# Designing an antibody Fv against ThiS

The binding site on ThiS, a bacterial sulfur carrier protein, mixes hydrophobic strand residues with charged side chains and exposed backbone. A binder has to cover the nonpolar surface without stranding polar groups that give up their water. All structures and outcomes here are model predictions, and experiments might show different effects on binding.

Target sequence: MMELTVNGKKQQFENVSNIIDLLNALEIQRDQVAVMVNGDVIRRADHPTTQLHDGDAVEIITIVGGGA

Starting Fv: VH: EVKLVESGGGLVKPGGSLKLSCAASGFSIDRKLISWVRQTADKRLEWVASILTDELIHYSGSVKGRFTISRDIARNILYLQMSSLRSEDTAMYYCARHRSSSSALAYWGQGTLVTVSA VL: DVVVTQTPLSLPVSLGDQASISCRSSQSLQLNNAPSRLEWYLQKPGQSPKLLIYKASDRASGVPDRFSGSGSGTDFTLKISRVEAEDLGVYYCFQSLYMPFTFGGGTKLEIK

A model of the two together, with the target as the first chain:
Amino acid sequence: MMELTVNGKKQQFENVSNIIDLLNALEIQRDQVAVMVNGDVIRRADHPTTQLHDGDAVEIITIVGGGA
Amino acid sequence: EVKLVESGGGLVKPGGSLKLSCAASGFSIDRKLISWVRQTADKRLEWVASILTDELIHYSGSVKGRFTISRDIARNILYLQMSSLRSEDTAMYYCARHRSSSSALAYWGQGTLVTVSA
Amino acid sequence: DVVVTQTPLSLPVSLGDQASISCRSSQSLQLNNAPSRLEWYLQKPGQSPKLLIYKASDRASGVPDRFSGSGSGTDFTLKISRVEAEDLGVYYCFQSLYMPFTFGGGTKLEIK
């Protein structure tokens, strides 16, 4: 059981250890978002190896193809 | 203390180029979400571009293909290379850093003025 | 792109009045029932914009409690319970959930 603050909402998660686990639990497609953990932007290649800890603040921004 | 200082603005003819700099202090720009925002004379604000990683950069539709955001992490400087400038690009250009716990623009520089005029 | 529409464009007040500014988003600014990603900024003459409210209702550090933000989803309001001279300037709402990020058109708070 891990507590994370996701986009400003505290939530409890089971079986979440890295960013991929979190995105799957939220049913969010990985290629449609950018993720920040505790103020740091996390590269997509680092999502599988970025371990989340109790009390982490995660910000998820939806990327739409407007400027890219 | 977090501080952002923009420079490189000036007067340029249509079709010309300028490179803006944003010198950051009090934090490392590495892995931070940082944006360029501009303000036209009518006081409207427009988000211009953000850098999330060197591989993940987003531009507003109005500047895509003409502007390039980049950074020099060792010198802690963010850049905005502007090309094919138009009169509607005339604005005060701000560098702004997002909050660590949200995507809100919490830290702003003083701005640098770009004037595009014949 | 997400459009945020701000009303009124000009808001003349007397000092001590309550002021209210509206912001409406063309799309919901909530992801998974988290707080809406709607911010309010004040720009005083000759200054850069300053963050007042983030996540629709959270006051930024140093912002007096006479400023309050409310709303969720698509409809948002900034209220100033008693306007002081230092509150004059242009207010902007800003959505920060979807790139491209977008600002409202601004509301000039001025003395009548």

Numbering is sequential along each chain and follows no antibody scheme. Initially, heavy-chain CDR-H1 pairs its positive charges with target D40, CDR-H2 packs on target V41, R43 and I63, and CDR-H3 meets target G39 and I61. Light-chain CDR-L1 covers target N7 to K9, while CDR-L3 hydrogen-bonds to the backbone of target T62 and V64. Each variant is made from the best design so far and compared with it.

## 1. Heavy-chain S100D

The S100D change is predicted to be neutral for binding. In CDR-H3, the serine makes a backbone-to-backbone hydrogen bond with target G39. Aspartate only packs there, but heavy-chain K32 gains a bond to the G39 backbone, which may compensate. Serine stays.

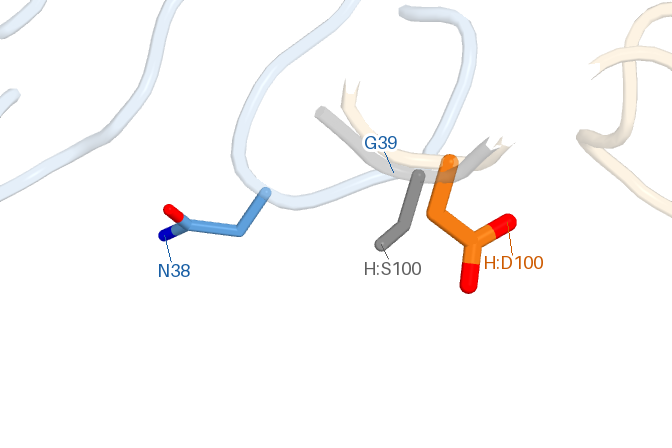
Heavy-chain S100D is shown near target N38 and G39, with the old side chain gray, the new one orange and target residues blue. These views use one predicted model apiece and draw its polar contacts as dashes; only those that persist from model to model count as bonds in the text.

## 2. Light-chain L31F

With L31F, predicted binding matches the best design so far. This CDR-L1 leucine only grazes target N7, I28 and I60, whereas phenylalanine packs on all three. Other contacts appear too, including a hydrogen bond from light-chain N32 to target Q11. The contacts do not explain why the fuller interface brings no gain, and leucine stays.

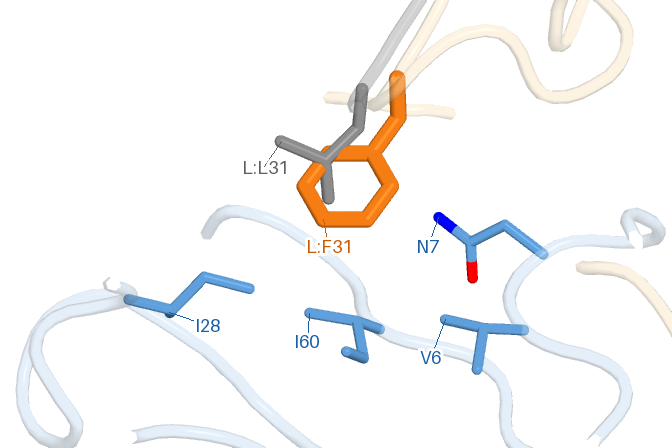
Light-chain L31F is shown with target V6, N7, I28 and I60.

## 3. Light-chain A34G

Once A34G is introduced, modelled binding is neither tighter nor weaker. Removing the methyl group in CDR-L1 reduces packing on target N7 to a faint touch of N7 and K9. Light-chain L31 now packs on N7 and light-chain N32 bonds to target Q11, so neighbours may make up the difference. Alanine is retained.

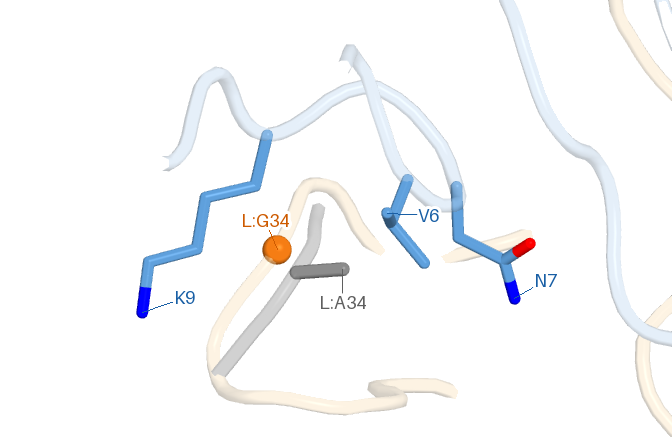
Light-chain A34G appears beside target V6, N7 and K9.

## 4. Light-chain L97T

Introducing L97T keeps the predicted affinity about level. The CDR-L3 leucine shares a backbone hydrogen bond with target T62, which threonine hardly contacts, and heavy-chain S103 loses target I61. Possibly offsetting this, light-chain R37 gains contacts with target I60 and I61, and light-chain K55 forms a salt bridge with target E59. The mutation is dropped.

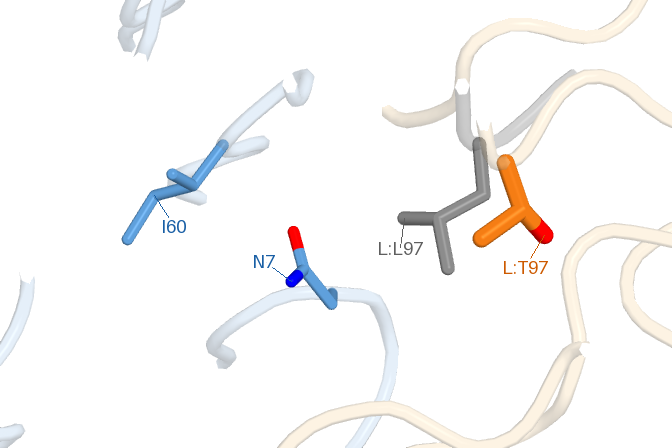
Light-chain L97T is drawn with target N7 and I60.

## 5. Heavy-chain S100G

S100G yields a binder predicted to equal the best design so far. Glycine preserves the serine's backbone hydrogen bond with target G39, an interaction that needs no side chain. Together with the aspartate result, this suggests that the hydroxyl matters little. The starting design remains the best so far.

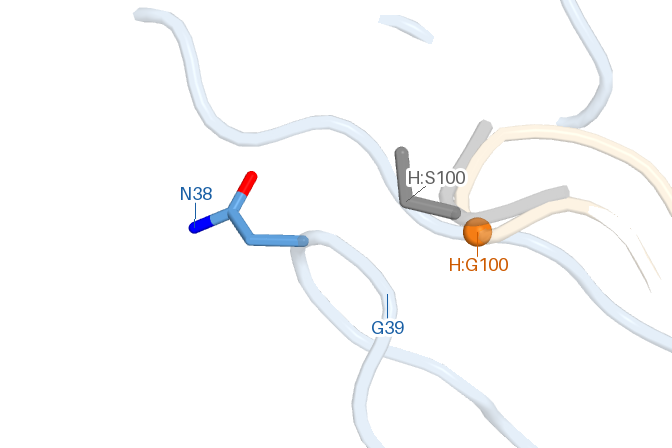
Heavy-chain S100G appears near target N38 and G39.

## 6. Heavy-chain L52F

The L52F change is predicted to help binding. In CDR-H2, leucine packs on target V41 alone, while phenylalanine reaches target A34, V41, I61 and I63. The ring plausibly covers more of this hydrophobic patch without burying a polar group. Light-chain N33 also gains packing on target K9, and light-chain R37 bonds to the target I60 backbone. L52F is carried forward.

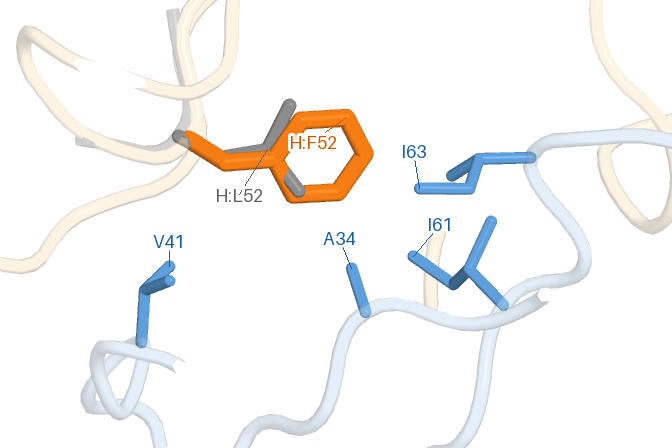
Heavy-chain L52F is shown among target A34, V41, I61 and I63.

## 7. Light-chain P35D

P35D comes out equivalent to the best design so far in predicted binding. The CDR-L1 proline packs on target G8 and K9. Aspartate keeps G8 and adds a backbone hydrogen bond with target N7, but both it and light-chain N33 lose their packing on K9. The exchange appears to be even, and proline stays.

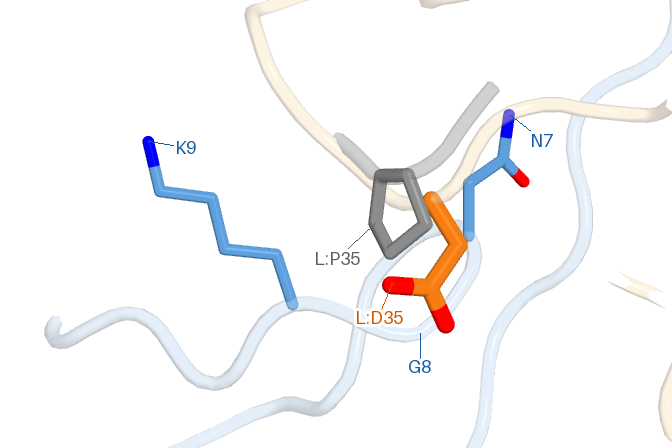
Light-chain P35D is drawn beside target N7, G8 and K9.

## 8. Heavy-chain F52R

Once F52R is introduced, the Fv is predicted to bind far more weakly. Phenylalanine packs on target A34, V41, I61 and I63, but with arginine the complex cannot be placed reliably, so its contacts are unknown. A likely cause is the cost of bringing a charge onto a patch with no polar side chain to receive it. Phenylalanine stays.

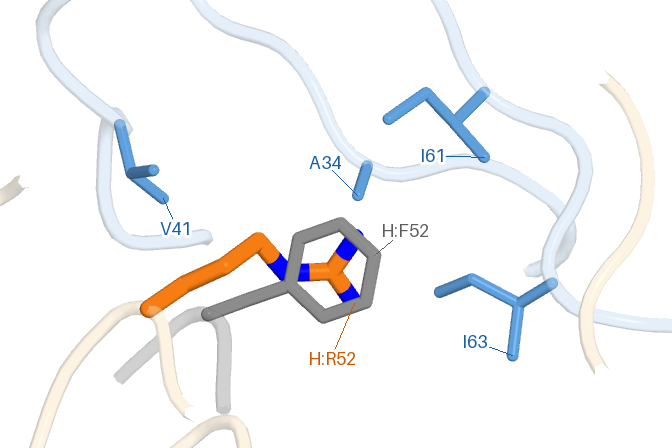
Heavy-chain F52R is shown with target A34, V41, I61 and I63.

## 9. Heavy-chain H58E

Introducing H58E leaves the computed affinity about the same. Histidine and glutamate both pack on target I63 from this CDR-H2 position, and light-chain Y98 gains a contact with target G66. Tolerance of a charge suggests that the position is partly exposed to water. The mutation is not kept.

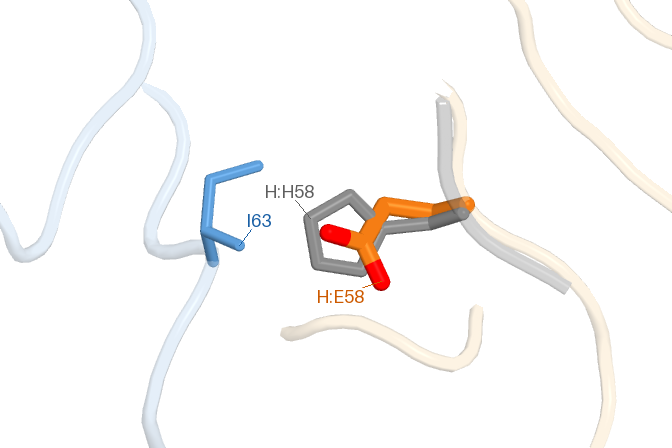
Heavy-chain H58E appears next to target I63.

## 10. Heavy-chain S103G

S103G gives a binder with essentially unchanged predicted affinity. The CDR-H3 serine packs on target I61, while glycine makes no lasting contact, and light-chain R37 loses its bond to the target I60 backbone. Serine seems to contribute little here, but with no gain from removing it, it stays.

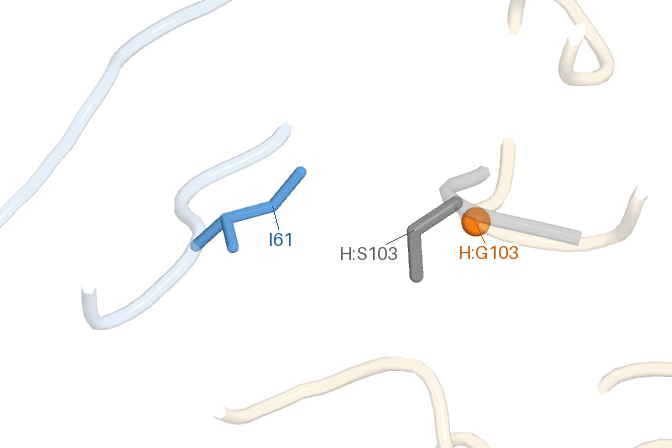
Heavy-chain S103G is drawn near target I61.

## 11. Heavy-chain H58V

The H58V change helps binding in the model. Histidine packs on target I63, whereas valine only brushes it, so the contacts do not account for the improvement. A small nonpolar side chain may cost less to desolvate beside isoleucine than either histidine or glutamate. H58V joins L52F in the best design so far.

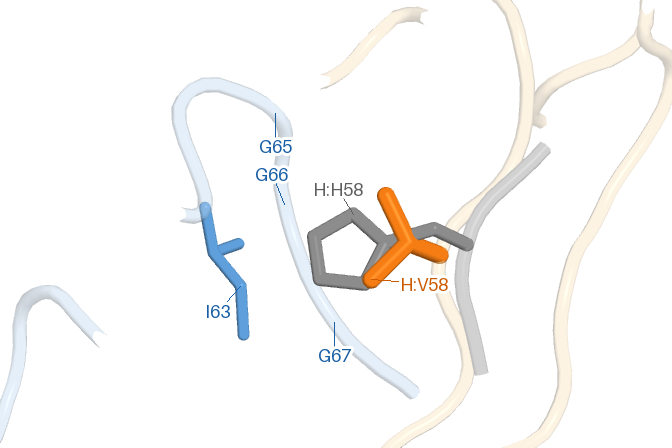
Heavy-chain H58V is shown with target I63, G65, G66 and G67.

## 12. Heavy-chain F52Y

Against the best design so far, F52Y is predicted to bind far worse. Tyrosine retains phenylalanine's packing on target A34, I61 and I63 but not V41. The two differ only by a hydroxyl, which probably crowds the site or is buried without a partner. As with arginine, polarity seems poorly suited here, and phenylalanine stays.

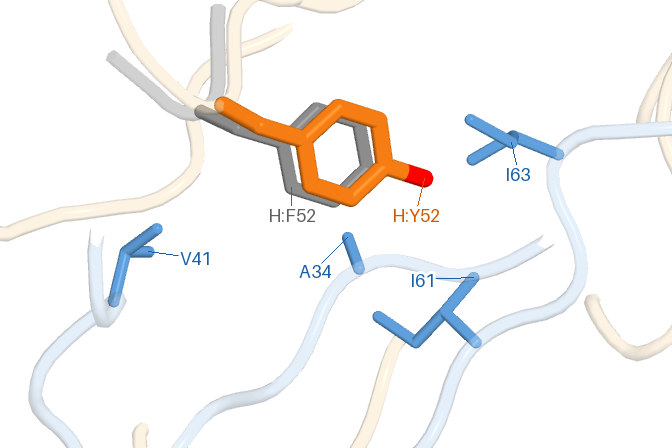
Heavy-chain F52Y appears among target A34, V41, I61 and I63.

## 13. Heavy-chain H98Q

Once H98Q is introduced, the Fv becomes a tighter binder in the prediction. The CDR-H3 histidine has no persistent target contact, while glutamine hydrogen-bonds to the backbone of target G39. Its flexible amide apparently reaches a partner that the ring cannot, outweighing the loss of heavy-chain L33 packing on target M36. H98Q is carried forward.

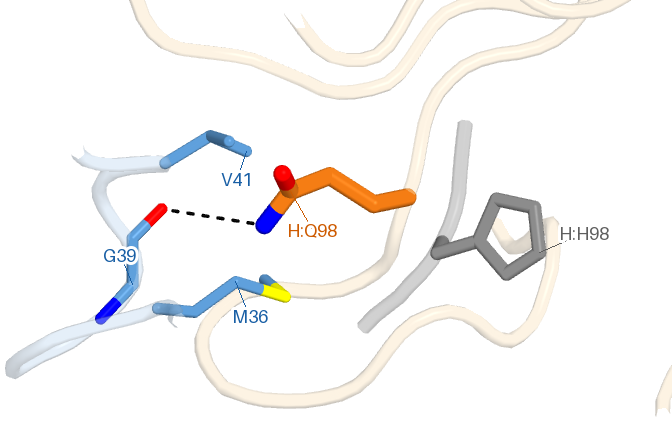
Heavy-chain H98Q is drawn with target M36, G39 and V41.

## 14. Heavy-chain F52L and light-chain A34G

Introducing heavy-chain F52L with light-chain A34G keeps the predicted affinity level. The phenylalanine, which by now packs on target A34, I61 and I63, gives way to a leucine on target V41. The light-chain mutation swaps a faint contact with target N7 for one with K9.

Heavy-chain L56 gains packing on target R44, and light-chain L31 on target N7 and I60. Since A34G was neutral earlier, the ring may no longer hold an advantage in this background, although the pair cannot establish that. Neither mutation is kept.

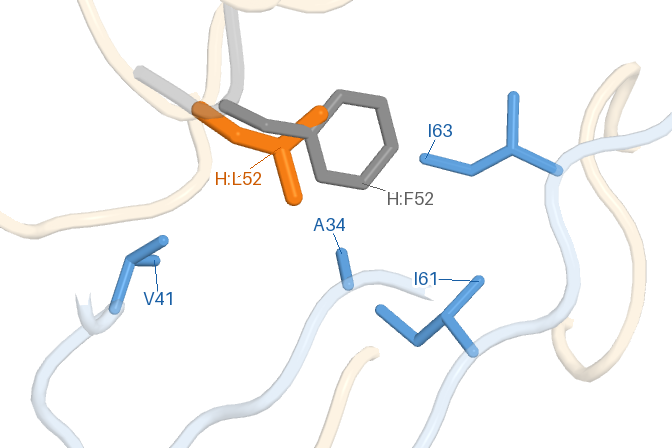
Heavy-chain F52L is shown with target A34, V41, I61 and I63.

## 15. Heavy-chain R31M and F52R

R31M and F52R together yield a far looser predicted binder. In CDR-H1, the original arginine packs on target D40, forms a salt bridge with it and shares a backbone hydrogen bond with target V41, while the phenylalanine covers target A34, I61 and I63. The variant has no dependable bound structure. Methionine cannot form the salt bridge, but F52R was already very damaging alone, so the effect of R31M is unknown. Both are discarded.

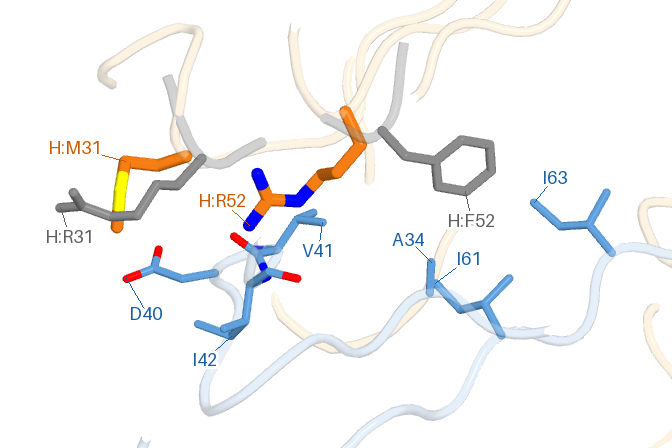
Heavy-chain R31M and F52R are laid onto the earlier design's pose, near target A34, D40, V41, I42, I61 and I63.

## 16. Heavy-chain F52L and S103P

The combined F52L and S103P change is expected to help binding. Leucine again trades the ring's contacts with target A34, I61 and I63 for V41. Proline keeps the serine's packing on target I61 and adds M36, offering a nonpolar ring that may also stiffen CDR-H3.

Heavy-chain S102 gains packing on target E59, heavy-chain L56 on target R44, and light-chain L31 on target N7. This variant alone cannot divide the credit between the mutations, and both are carried forward.

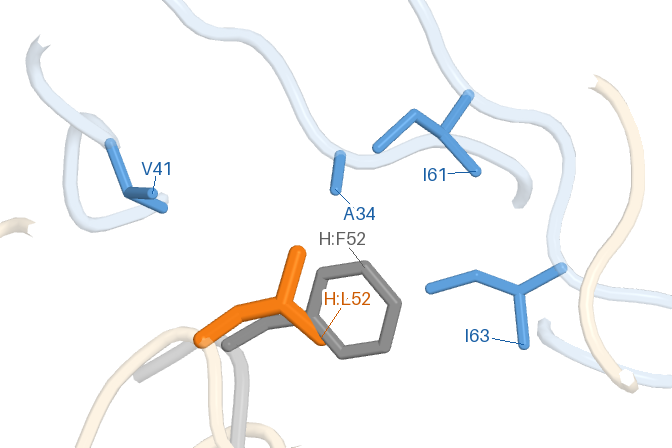
Heavy-chain F52L appears beside target A34, V41, I61 and I63.

## 17. Light-chain Y98K and M99W

With Y98K and M99W, predicted binding falls far below the best design so far. In CDR-L3, tyrosine packs on target T62 and V64, while lysine only skims T62. Tryptophan keeps methionine's packing on target I61 and I63 and its backbone bond with T62, but loses the bond with V64.

Heavy-chain S102 also loses target E59, and light-chain L31 loses target N7. The loop seems to release its hold around V64, though neither mutation can be singled out. Both are dropped.

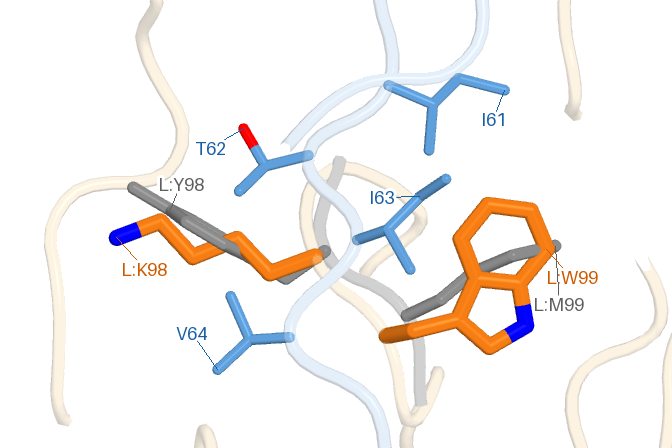
Light-chain Y98K and M99W are shown with target I61, T62, I63 and V64.

## 18. Heavy-chain P103S

Once P103S is introduced, the Fv is predicted to be a weaker binder. Serine keeps proline's contact with target I61 but loses M36. Heavy-chain L56 loses target R44 and light-chain L31 loses target N7 and I28, while light-chain N33 gains target K9. This reversal isolates the proline's benefit alongside heavy-chain L52, plausibly through packing and loop rigidity that serine and glycine lack. Proline stays.

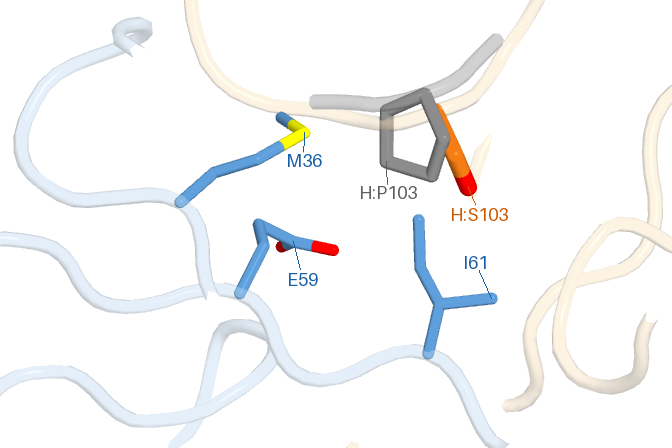
Heavy-chain P103S is drawn with target M36, E59 and I61.

## The overall best design

Variant 16 is the overall best, with a confidently modelled interface and far better predicted binding than the start. It carries heavy-chain H58V, H98Q and S103P. Heavy-chain position 52 has returned to leucine, and the light chain is unchanged.

Final Fv: VH: EVKLVESGGGLVKPGGSLKLSCAASGFSIDRKLISWVRQTADKRLEWVASILTDELIVYSGSVKGRFTISRDIARNILYLQMSSLRSEDTAMYYCARQRSSSPALAYWGQGTLVTVSA VL: DVVVTQTPLSLPVSLGDQASISCRSSQSLQLNNAPSRLEWYLQKPGQSPKLLIYKASDRASGVPDRFSGSGSGTDFTLKISRVEAEDLGVYYCFQSLYMPFTFGGGTKLEIK

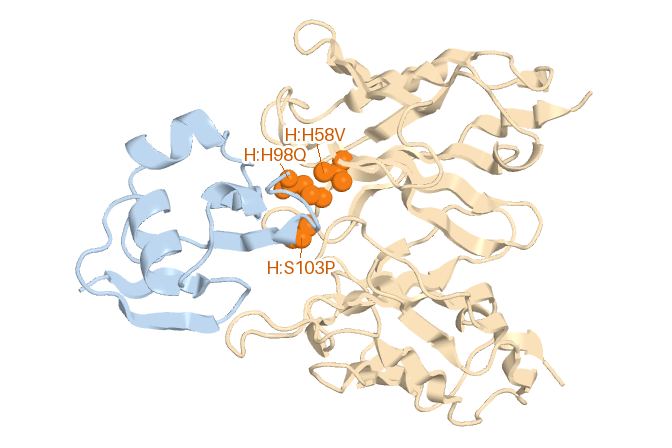
The whole final complex is shown with the target pale blue, the binder pale orange and side chains that differ from the start as orange spheres.

## What ThiS wants from a binder

The predictions favor nonpolar side chains over target A34, M36, V41, I61 and I63. Heavy-chain position 52 suits leucine or phenylalanine, with the ring's advantage apparently depending on the background. Heavy-chain position 58 favors valine beside target I63, and heavy-chain position 103 favors proline against target M36 and I61.

Around this patch, the favored design supplies polar partners. Glutamine at heavy-chain position 98 bonds to the target G39 backbone, and light-chain L97 and M99 pair with the backbone of the T62 to V64 stretch. Salt bridges join heavy-chain K32 to target D40, heavy-chain E55 to target R43, and light-chain R37 and K55 to target E59, though none is tested individually.

The models argue most strongly against arginine or tyrosine at heavy-chain position 52, and against combining light-chain Y98K with M99W. The substitutions tried in CDR-L1, at light-chain position 97 and at heavy-chain position 100 are tolerated but bring no predicted gain, even when they add contacts.